# Editing a minibinder against a bacterial cupin

The target is a cupin from an Acholeplasmataceae bacterium.

Target sequence: MIENIYQDIKHLVEEEVVDEIFSSEIVKISRISSTNQTTDWFDEKWKEVAILLEGEAIIEFLDRKVEMIKGDIIKIKPHEVHRVINTSPKGLWLAIYFKDK

Starting binder: MSVEEALEELREYLEEARAEGQVVAVLVKLEGEKGDVELIVALKPDGRYSAFLFSRGKSEKFIFDSVDDVIEFTKSLGLKIKKVKKVKSRVGER

Folding the sequences together gives this model.
């Protein structure tokens, strides 16, 4: 189990690495590490708060883009379809997913 | 798969979403002349369908009143359909 978010970070060329920090029926918390990859599209049932801890990225929604740098926080509503365009050689995210009832 | 089979899958996903009252996004991957084309169709809370067409780094939004209109629009693109699937979820895959 990860006890320091900057500990034992792994990066893969072809996909993001998702490490579970916490999981319950109503909350999930993950560390996500990245390289210069663009993810597939996501449609989440749960609300999401994501914090970019290192790197740079663009969150592409269906009709808008949000540029993010280290320290930025984004809130994503349920069913807000999006994908992540990681624009730095290495990136690190803290992602918190929670049910909106 | 044939265009007809792909359009039927798209219809089935969208009709299922409406019948169950679910908010669902469906991804249609198409083959364009200058690269991949993506169409993302979602059932809106007001009962209409939004469709976003992505091509060459640009997107275009369309609003349709019915599944039939979505199917006709998708067919009218005249492109080979490579895949139809529901948009993925990270947390819902478990």
């Amino acid at each position: 189990m990860i006890e320091n978010i900057y500990q034992d970070i792994k990066h893969l060329v072809e996909e993001e690495v998702v490490d579970e920090i916490f999981s319950s029926e109503i909350v999930k918390i993950s560390r996500i590490s990245s390289t210069n990859q663009t993810t597939d599209w996501f449609d989440e049932k749960w609300k999401e708060v994501a914090i970019l801890l290192e790197g740079e990225a663009i969150i592409e929604f269906l009709d808008r883009k949000v540029e993010m740098i280290k320290g930025d926080i984004i809130k994503i509503k349920p069913h807000e379809v999006h994908r992540v365009i990681n624009t730095s050689p290495k990136g690190l995210w803290l992602a918190i997913y929670f049910k909106d009832k | 798969m044939s265009v007809e089979e792909a359009l039927e899958e798209l219809r089935e996903y969208l009709e299922e979403a409406r019948a169950e009252g679910q908010v669902v996004a469906v991804l249609v991957k198409l083959e364009g002349e200058k690269g991949d084309v993506e169409l993302i169709v979602a059932l809106k809370p007001d009962g209409r369908y939004s469709a976003f067409l992505f091509s060459r780094g640009k997107s275009e939004k369309f609003i349709f009143d019915s599944v039939d209109d979505v199917i006709e629009f998708t067919k009218s693109l005249g492109l080979k359909i490579k895949k139809v699937k529901k948009v993925k979820s990270r947390v819902g895959e478990r």

All structures here are computed rather than measured, so every effect on binding is a prediction.

## Phe52Tyr + Arg90Tyr

The starting binder is the current lead. Its strand residue Phe52 rests on target Leu62, while its loop residue Arg90 pairs with target Glu16, lies against Phe42 and hydrogen-bonds through its backbone to Glu44. What happens if both become tyrosine?

This candidate is expected to be a much weaker binder. Tyr52 keeps target Leu62 and adds Asp63. Tyr90 stays on Phe42 but loses the salt bridge, and its backbone now bonds to target Asp43 and Lys45. Neighbouring binder residues lose polar contacts, suggesting that the loop shifts unfavourably.

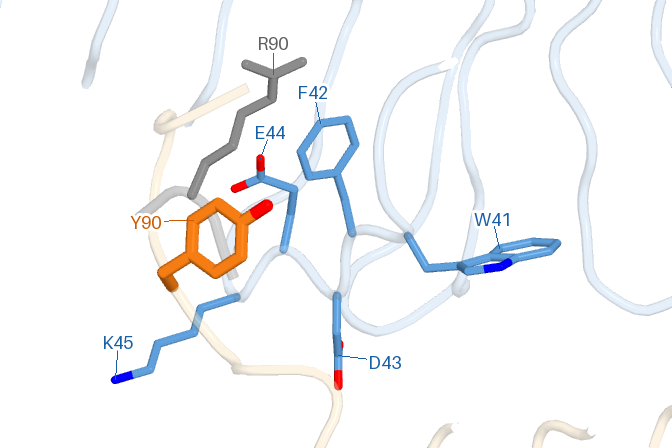
Arg90Tyr near target Phe42, Asp43 and Lys45, with the old binder laid onto the new pose (old side chain gray, new orange, target blue). The close-ups each come from a single predicted structure, whose polar contacts are dashed; the description keeps to bonds found in a majority of the models.

## Phe54Arg + Val91Arg

On a binder strand, Phe54 covers target Trp41 and Leu62. In the loop, Val91 nestles against target Lys28, Trp46 and Tyr97. How do two arginines fare?

The ranking is about the same. Arg54 preserves the packing, adds a salt bridge to target Glu60 and bonds to the Leu62 backbone, though it lies near positive Arg83. Arg91 loses valine's contacts and faces positive target Lys28. A gain and a loss may cancel.

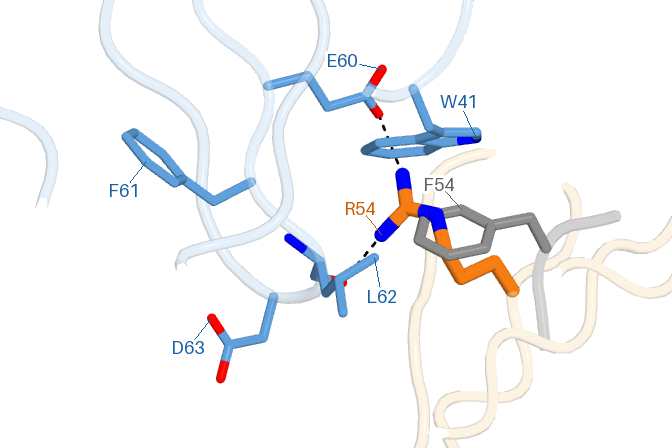
Phe54Arg beside target Trp41, Glu60 and Leu62.

## Arg90Glu + Arg94Leu

Binder Arg90 pairs with target Glu16, whereas Arg94, at the end of the chain, sits near the like charge of target Lys28. Does replacing both positive charges help?

The candidate ranks worse. Glu90 still touches target Phe42 and gains a hydrogen bond to Tyr97, but lies close to acidic Glu16 and Glu44. Leu94 finds no lasting partner. Trading attraction for repulsion at position 90 plausibly contributes.

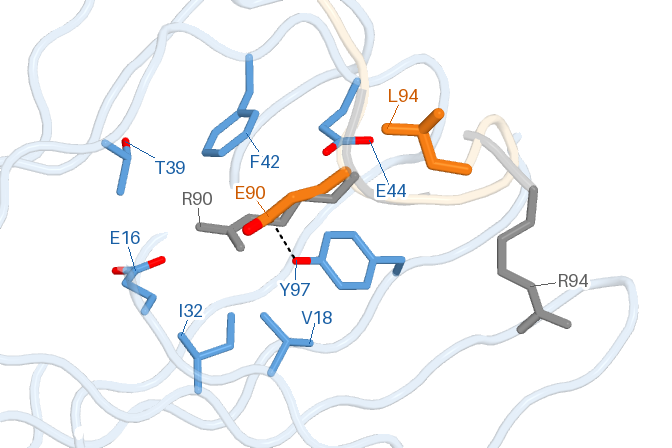
Arg90Glu + Arg94Leu, with target Glu16, Phe42, Glu44 and Tyr97.

## Lys85Arg + Lys88Gly

The binder's strand residue Lys85 and loop residue Lys88 both form salt bridges with target Asp40. Are both charges needed?

The pair is predicted to be harmless. Arg85 maintains its bridge, and Gly88 retains the backbone hydrogen bond to target Asp43, which needs no side chain. The charge at 85 appears to be enough here.

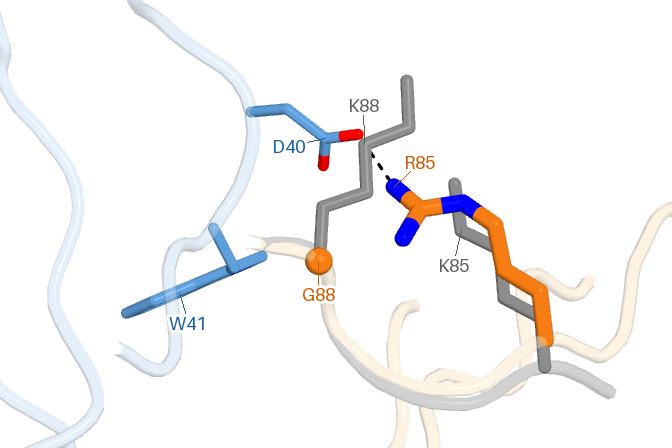
Lys85Arg + Lys88Gly near target Asp40 and Trp41.

## Ser89Asn + Arg90Trp

Binder Ser89 hydrogen-bonds to target Glu44, next to Arg90 with its hold on Glu16 and Phe42. Can the loop take asparagine and tryptophan?

The candidate ranks far worse, and the model cannot place it reliably. A rigid, uncharged indole may be a poor substitute for flexible arginine, but neither edit can be blamed alone.

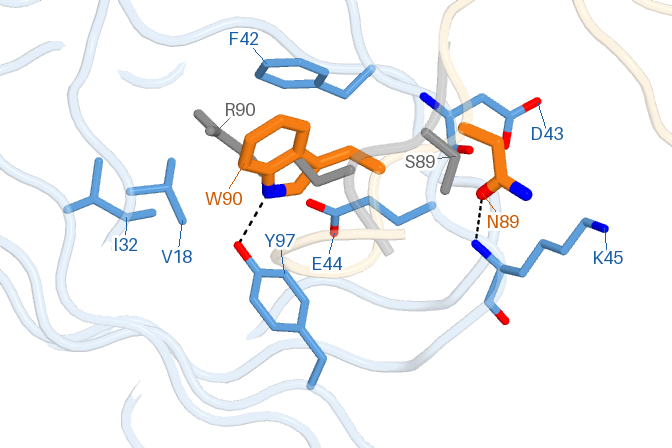
Ser89Asn + Arg90Trp near target Phe42, Asp43 and Glu44.

## Leu27Ala + Arg94Leu

Binder Leu27, on a strand, only grazes target Asp40, and Arg94 lies near target Lys28. What follows from trimming one and neutralising the other?

Predicted binding is essentially unchanged. Ala27 makes no consistent contact, Leu94 brushes target Lys28, and binder Lys88 loses its bridge to Asp40. Neither edited position seems to contribute much in this lead.

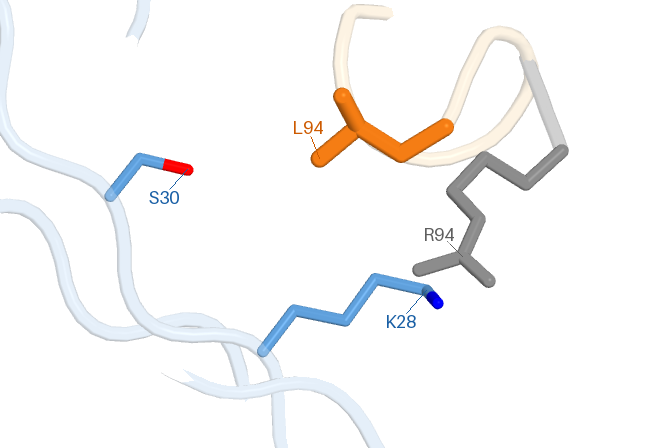
Arg94Leu near target Lys28 and Ser30, with the old binder laid onto the new pose.

## Val23Ser + Phe52Ile

The binder's loop residue Val23 leans on target His79, and Phe52 on target Leu62. Will smaller side chains serve?

The modelled interface deteriorates. Ser23 still touches His79 and adds a backbone hydrogen bond. Ile52 still meets Leu62, but binder Phe54 no longer does. Thinner coverage of that hydrophobic target residue is a possible cause.

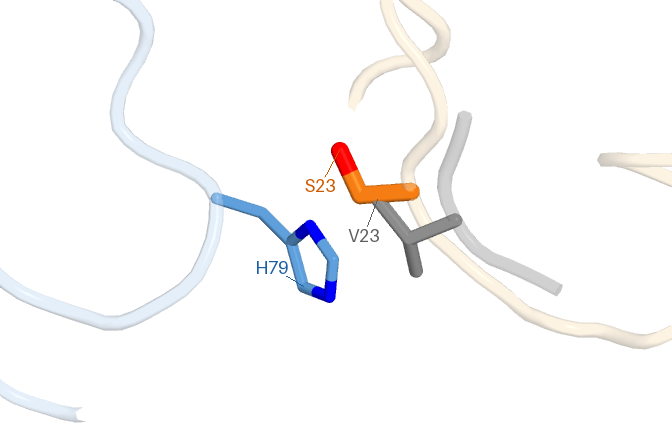
Val23Ser beside target His79.

## Phe52Leu + Arg90Phe

Binder Phe52 contacts target Leu62, and Arg90 spans target Glu16, Phe42 and Glu44. What if both become different hydrophobic residues?

The candidate is predicted to bind much more weakly, in a different pose. Leu52 moves to target Asp63 and Arg64, while Phe90 lies against Asp40. Both have left hydrophobic partners for charged ones, which probably suit them poorly.

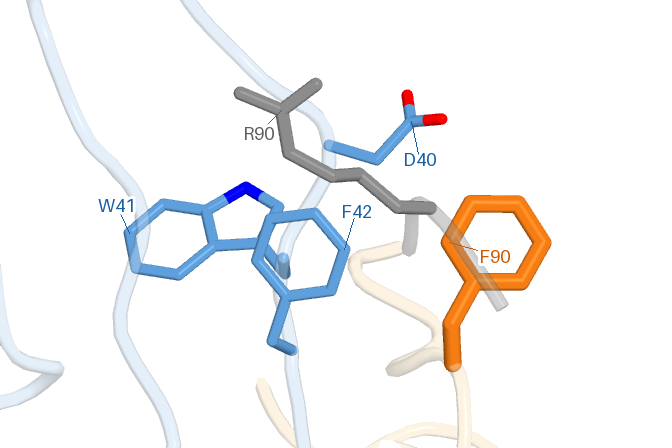
Arg90Phe near target Asp40, Trp41 and Phe42, with the old binder laid onto the new pose.

## Lys88Ala + Arg90Glu

Binder Lys88 and Arg90 form salt bridges with target Asp40 and Glu16, respectively. How does the loop cope without them?

The candidate ranks about level with the current lead. Both new residues make only glancing contact, while binder Ser89 takes up hydrogen bonding to the target Asp43 backbone. This rearrangement may spare Glu90 the repulsion seen earlier. Arginine at 90 is evidently not indispensable in the model.

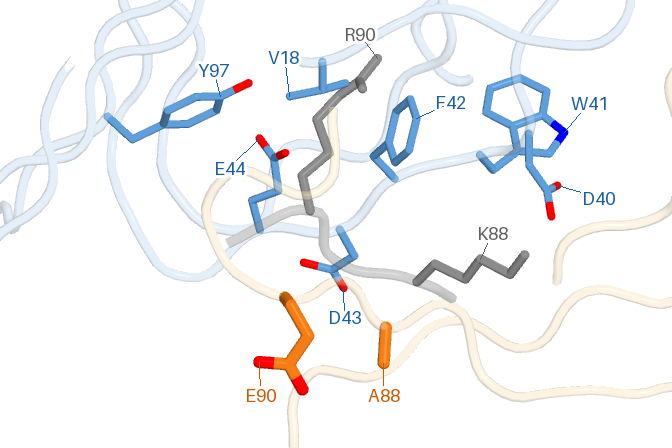
Lys88Ala + Arg90Glu near target Asp40, Asp43 and Glu44.

## Phe52Trp + Arg90Phe

With binder Phe52 on target Leu62 and Arg90 on target Glu16 and Phe42, what does extra aromatic surface do?

The edits are predicted to be very harmful, and no dependable pose emerges. Every aromatic tried at 90 has now accompanied a large drop. That suggests a poor fit there, although each came with another edit.

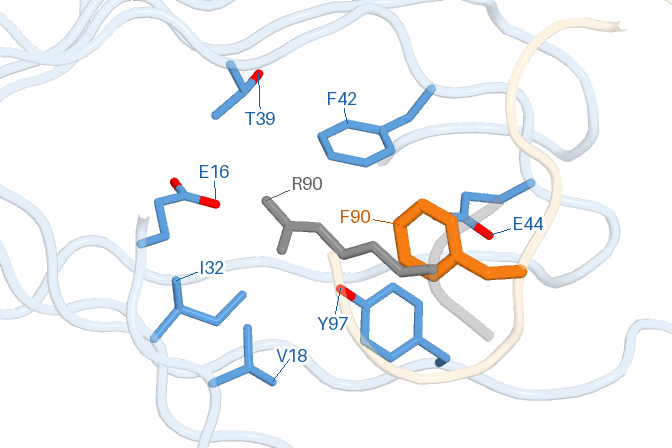
Arg90Phe near target Glu16, Phe42 and Glu44, with the variant laid onto the earlier design's pose.

## Ile40Tyr + Ser59Gly

Binder Ile40 packs against target Trp41 and Leu62, and Ser59 just reaches Leu62. Can these strand positions accept tyrosine and glycine?

A far weaker binder is expected, and its placement is uncertain. Tyrosine may crowd the hydrophobic patch, or glycine may loosen its strand. Without reliable contacts, the cause stays open.

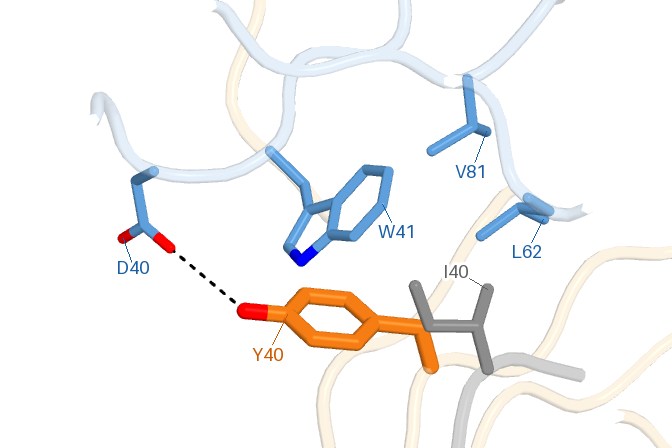
Ile40Tyr near target Trp41, Leu62 and Val81.

## Phe54Arg + Val91Thr

Binder Phe54 lies on target Trp41 and Leu62, while Val91 touches target Lys28, Trp46 and Tyr97. What if arginine at 54 comes with threonine at 91?

The modelled interface improves, and this candidate becomes the current lead. Arg54 again keeps the packing while bonding to target Glu60 and the Leu62 backbone, though binder Glu38 loses its bridge to Arg83. Thr91, shaped like valine but polar, stays against target Lys28 and Tyr97 and hydrogen-bonds to Glu44.

Only position 91 differs from the earlier Arg54 candidate, so threonine suits it better than arginine, probably by fitting without charge repulsion.

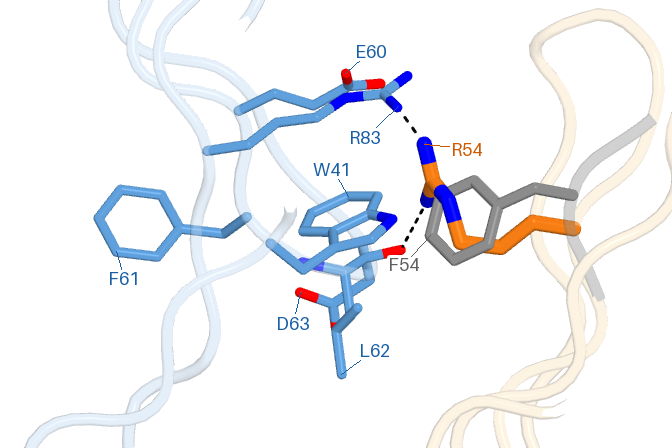
Phe54Arg among target Trp41, Glu60, Leu62 and Arg83.

## Ala42Leu + Phe52Tyr

In the current lead, the binder's strand residue Ala42 has no regular partner, and Phe52 touches target Leu62 and Asp63. Is there room to enlarge both?

The candidate is predicted to bind more tightly, and both edits enter the current lead. Leu42 reaches target Leu62, and Tyr52 keeps phenylalanine's partners. Binder Leu27 now meets target Trp41 and Glu38 regains Arg83, although backbone bonds to His79 and Asp43 disappear.

Fuller burial of Leu62 is a likely benefit, but the credit is shared. Tyrosine's acceptance here also points to Arg90Tyr as the likelier problem in the first candidate.

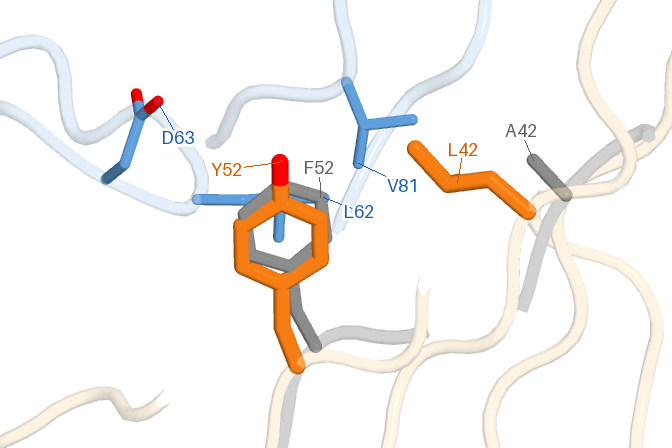
Ala42Leu + Phe52Tyr around target Leu62, Asp63 and Val81.

## Ile40Val + Ser50Tyr

Binder Ile40 touches target Trp41 and Leu62, whereas Ser50, also on a strand, has no stable contact. What comes of shrinking one and enlarging the other?

The ranking hardly moves, so the current lead stays. Val40 keeps Leu62 but gives up Trp41, perhaps tolerably because other binder residues cover that ring. Tyr50 does not engage the target.

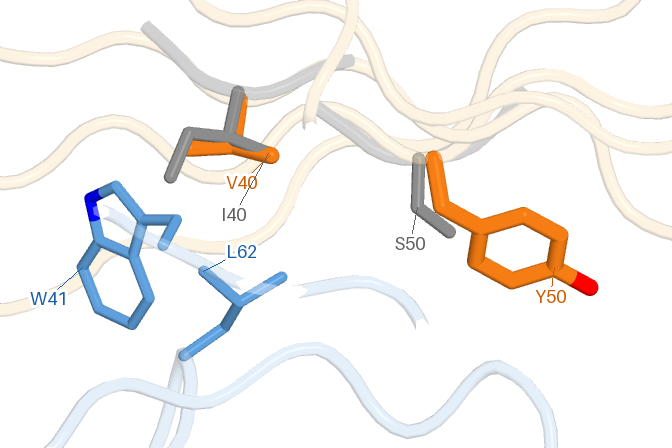
Ile40Val + Ser50Tyr, with target Trp41 and Leu62.

## Tyr52Arg + Arg54Trp

Binder Tyr52 lies on target Leu62 and Asp63, while Arg54 combines packing with bonds to target Glu60 and the Leu62 backbone. Can the aromatic and the arginine trade places?

The candidate ranks much worse. Arg52 takes over bonding to the Leu62 backbone and Trp54 packs on Trp41 and Leu62, but the Glu60 bridge is gone. Binder Leu27 and Leu42 also lose their packing, so the bulky indole may be holding the surfaces apart.

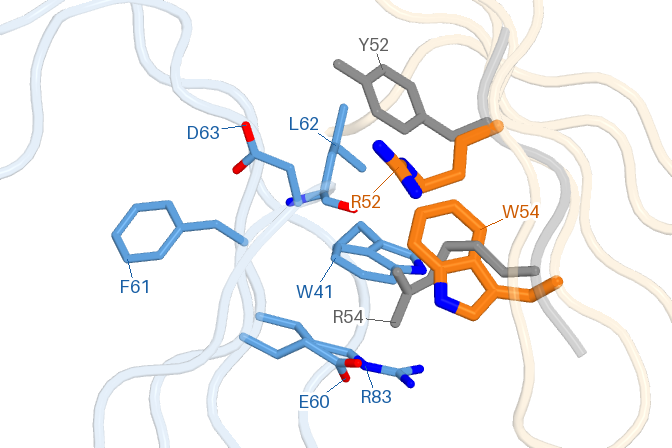
Tyr52Arg + Arg54Trp near target Trp41, Glu60 and Leu62.

## Ala25Gly + Arg94Lys

The binder's strand residue Ala25 sits against target Asp43, and Arg94 skims target Lys45. How much do these modest edits matter?

They are predicted to be strongly harmful. Gly25 loses its contact, while Lys94 remains peripheral. Binder Val23, Glu38 and Ile40 lose contacts with target His79, Trp41 and Leu62, respectively. Since position 94 tolerated leucine earlier, the likelier cause is glycine, which removes a methyl group and may destabilise the strand.

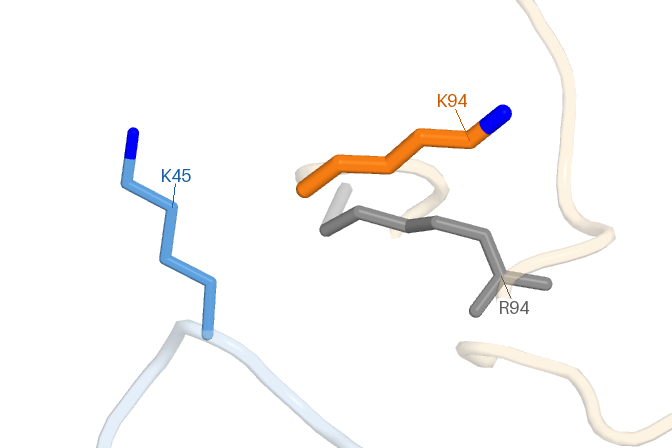
Arg94Lys beside target Lys45.

## Ile40Val + Lys75Arg

Binder Ile40 contacts target Trp41 and Leu62, while Lys75, on a helix, has no persistent partner. Do conservative replacements make a difference?

Predicted binding stays about the same, and neither edit is kept. Val40 again holds only Leu62, and Arg75 stays out of contact. Position 40 seems to tolerate a slightly smaller branched side chain.

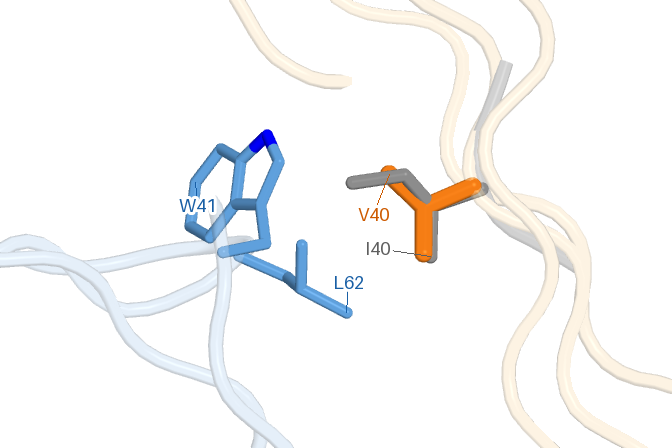
Ile40Val beside target Trp41 and Leu62.

## What this target wants from a binder

The best design carries Ala42Leu + Phe52Tyr + Phe54Arg + Val91Thr. It ranks better than the start, and its interface is predicted with confidence.

Final binder: MSVEEALEELREYLEEARAEGQVVAVLVKLEGEKGDVELIVLLKPDGRYSAYLRSRGKSEKFIFDSVDDVIEFTKSLGLKIKKVKKVKSRTGER

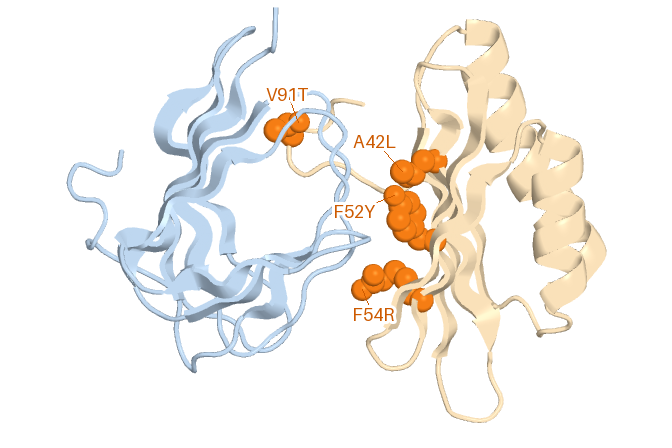
The final complex, with the target pale blue, the binder pale orange and side chains that differ from the start as orange spheres.

The predictions favor close packing over target Trp41 and Leu62: isoleucine or valine at binder position 40, leucine at 42 and tyrosine at 52. Arginine at 54 packs there too while reaching target Glu60. Around this patch, the best design keeps binder Ala25 on target Asp43, Glu38 bonded to Trp41 and Arg83, and a positive residue at 85 for Asp40.

Along the target loop from Asp40 to Trp46, they favor binder Val87 for packing, a backbone bond from position 88, arginine at 90 as the safest choice and compact, uncharged threonine at 91. The side chains at 50, 75, 88 and 94 appear more forgiving.

The predictions argue against aromatics at binder position 90, tyrosine at 40, glycine at 25, smaller aliphatic residues at 52 and exchanging the chemistry of 52 and 54. Each was tested alongside another edit, so these cautions remain inferences.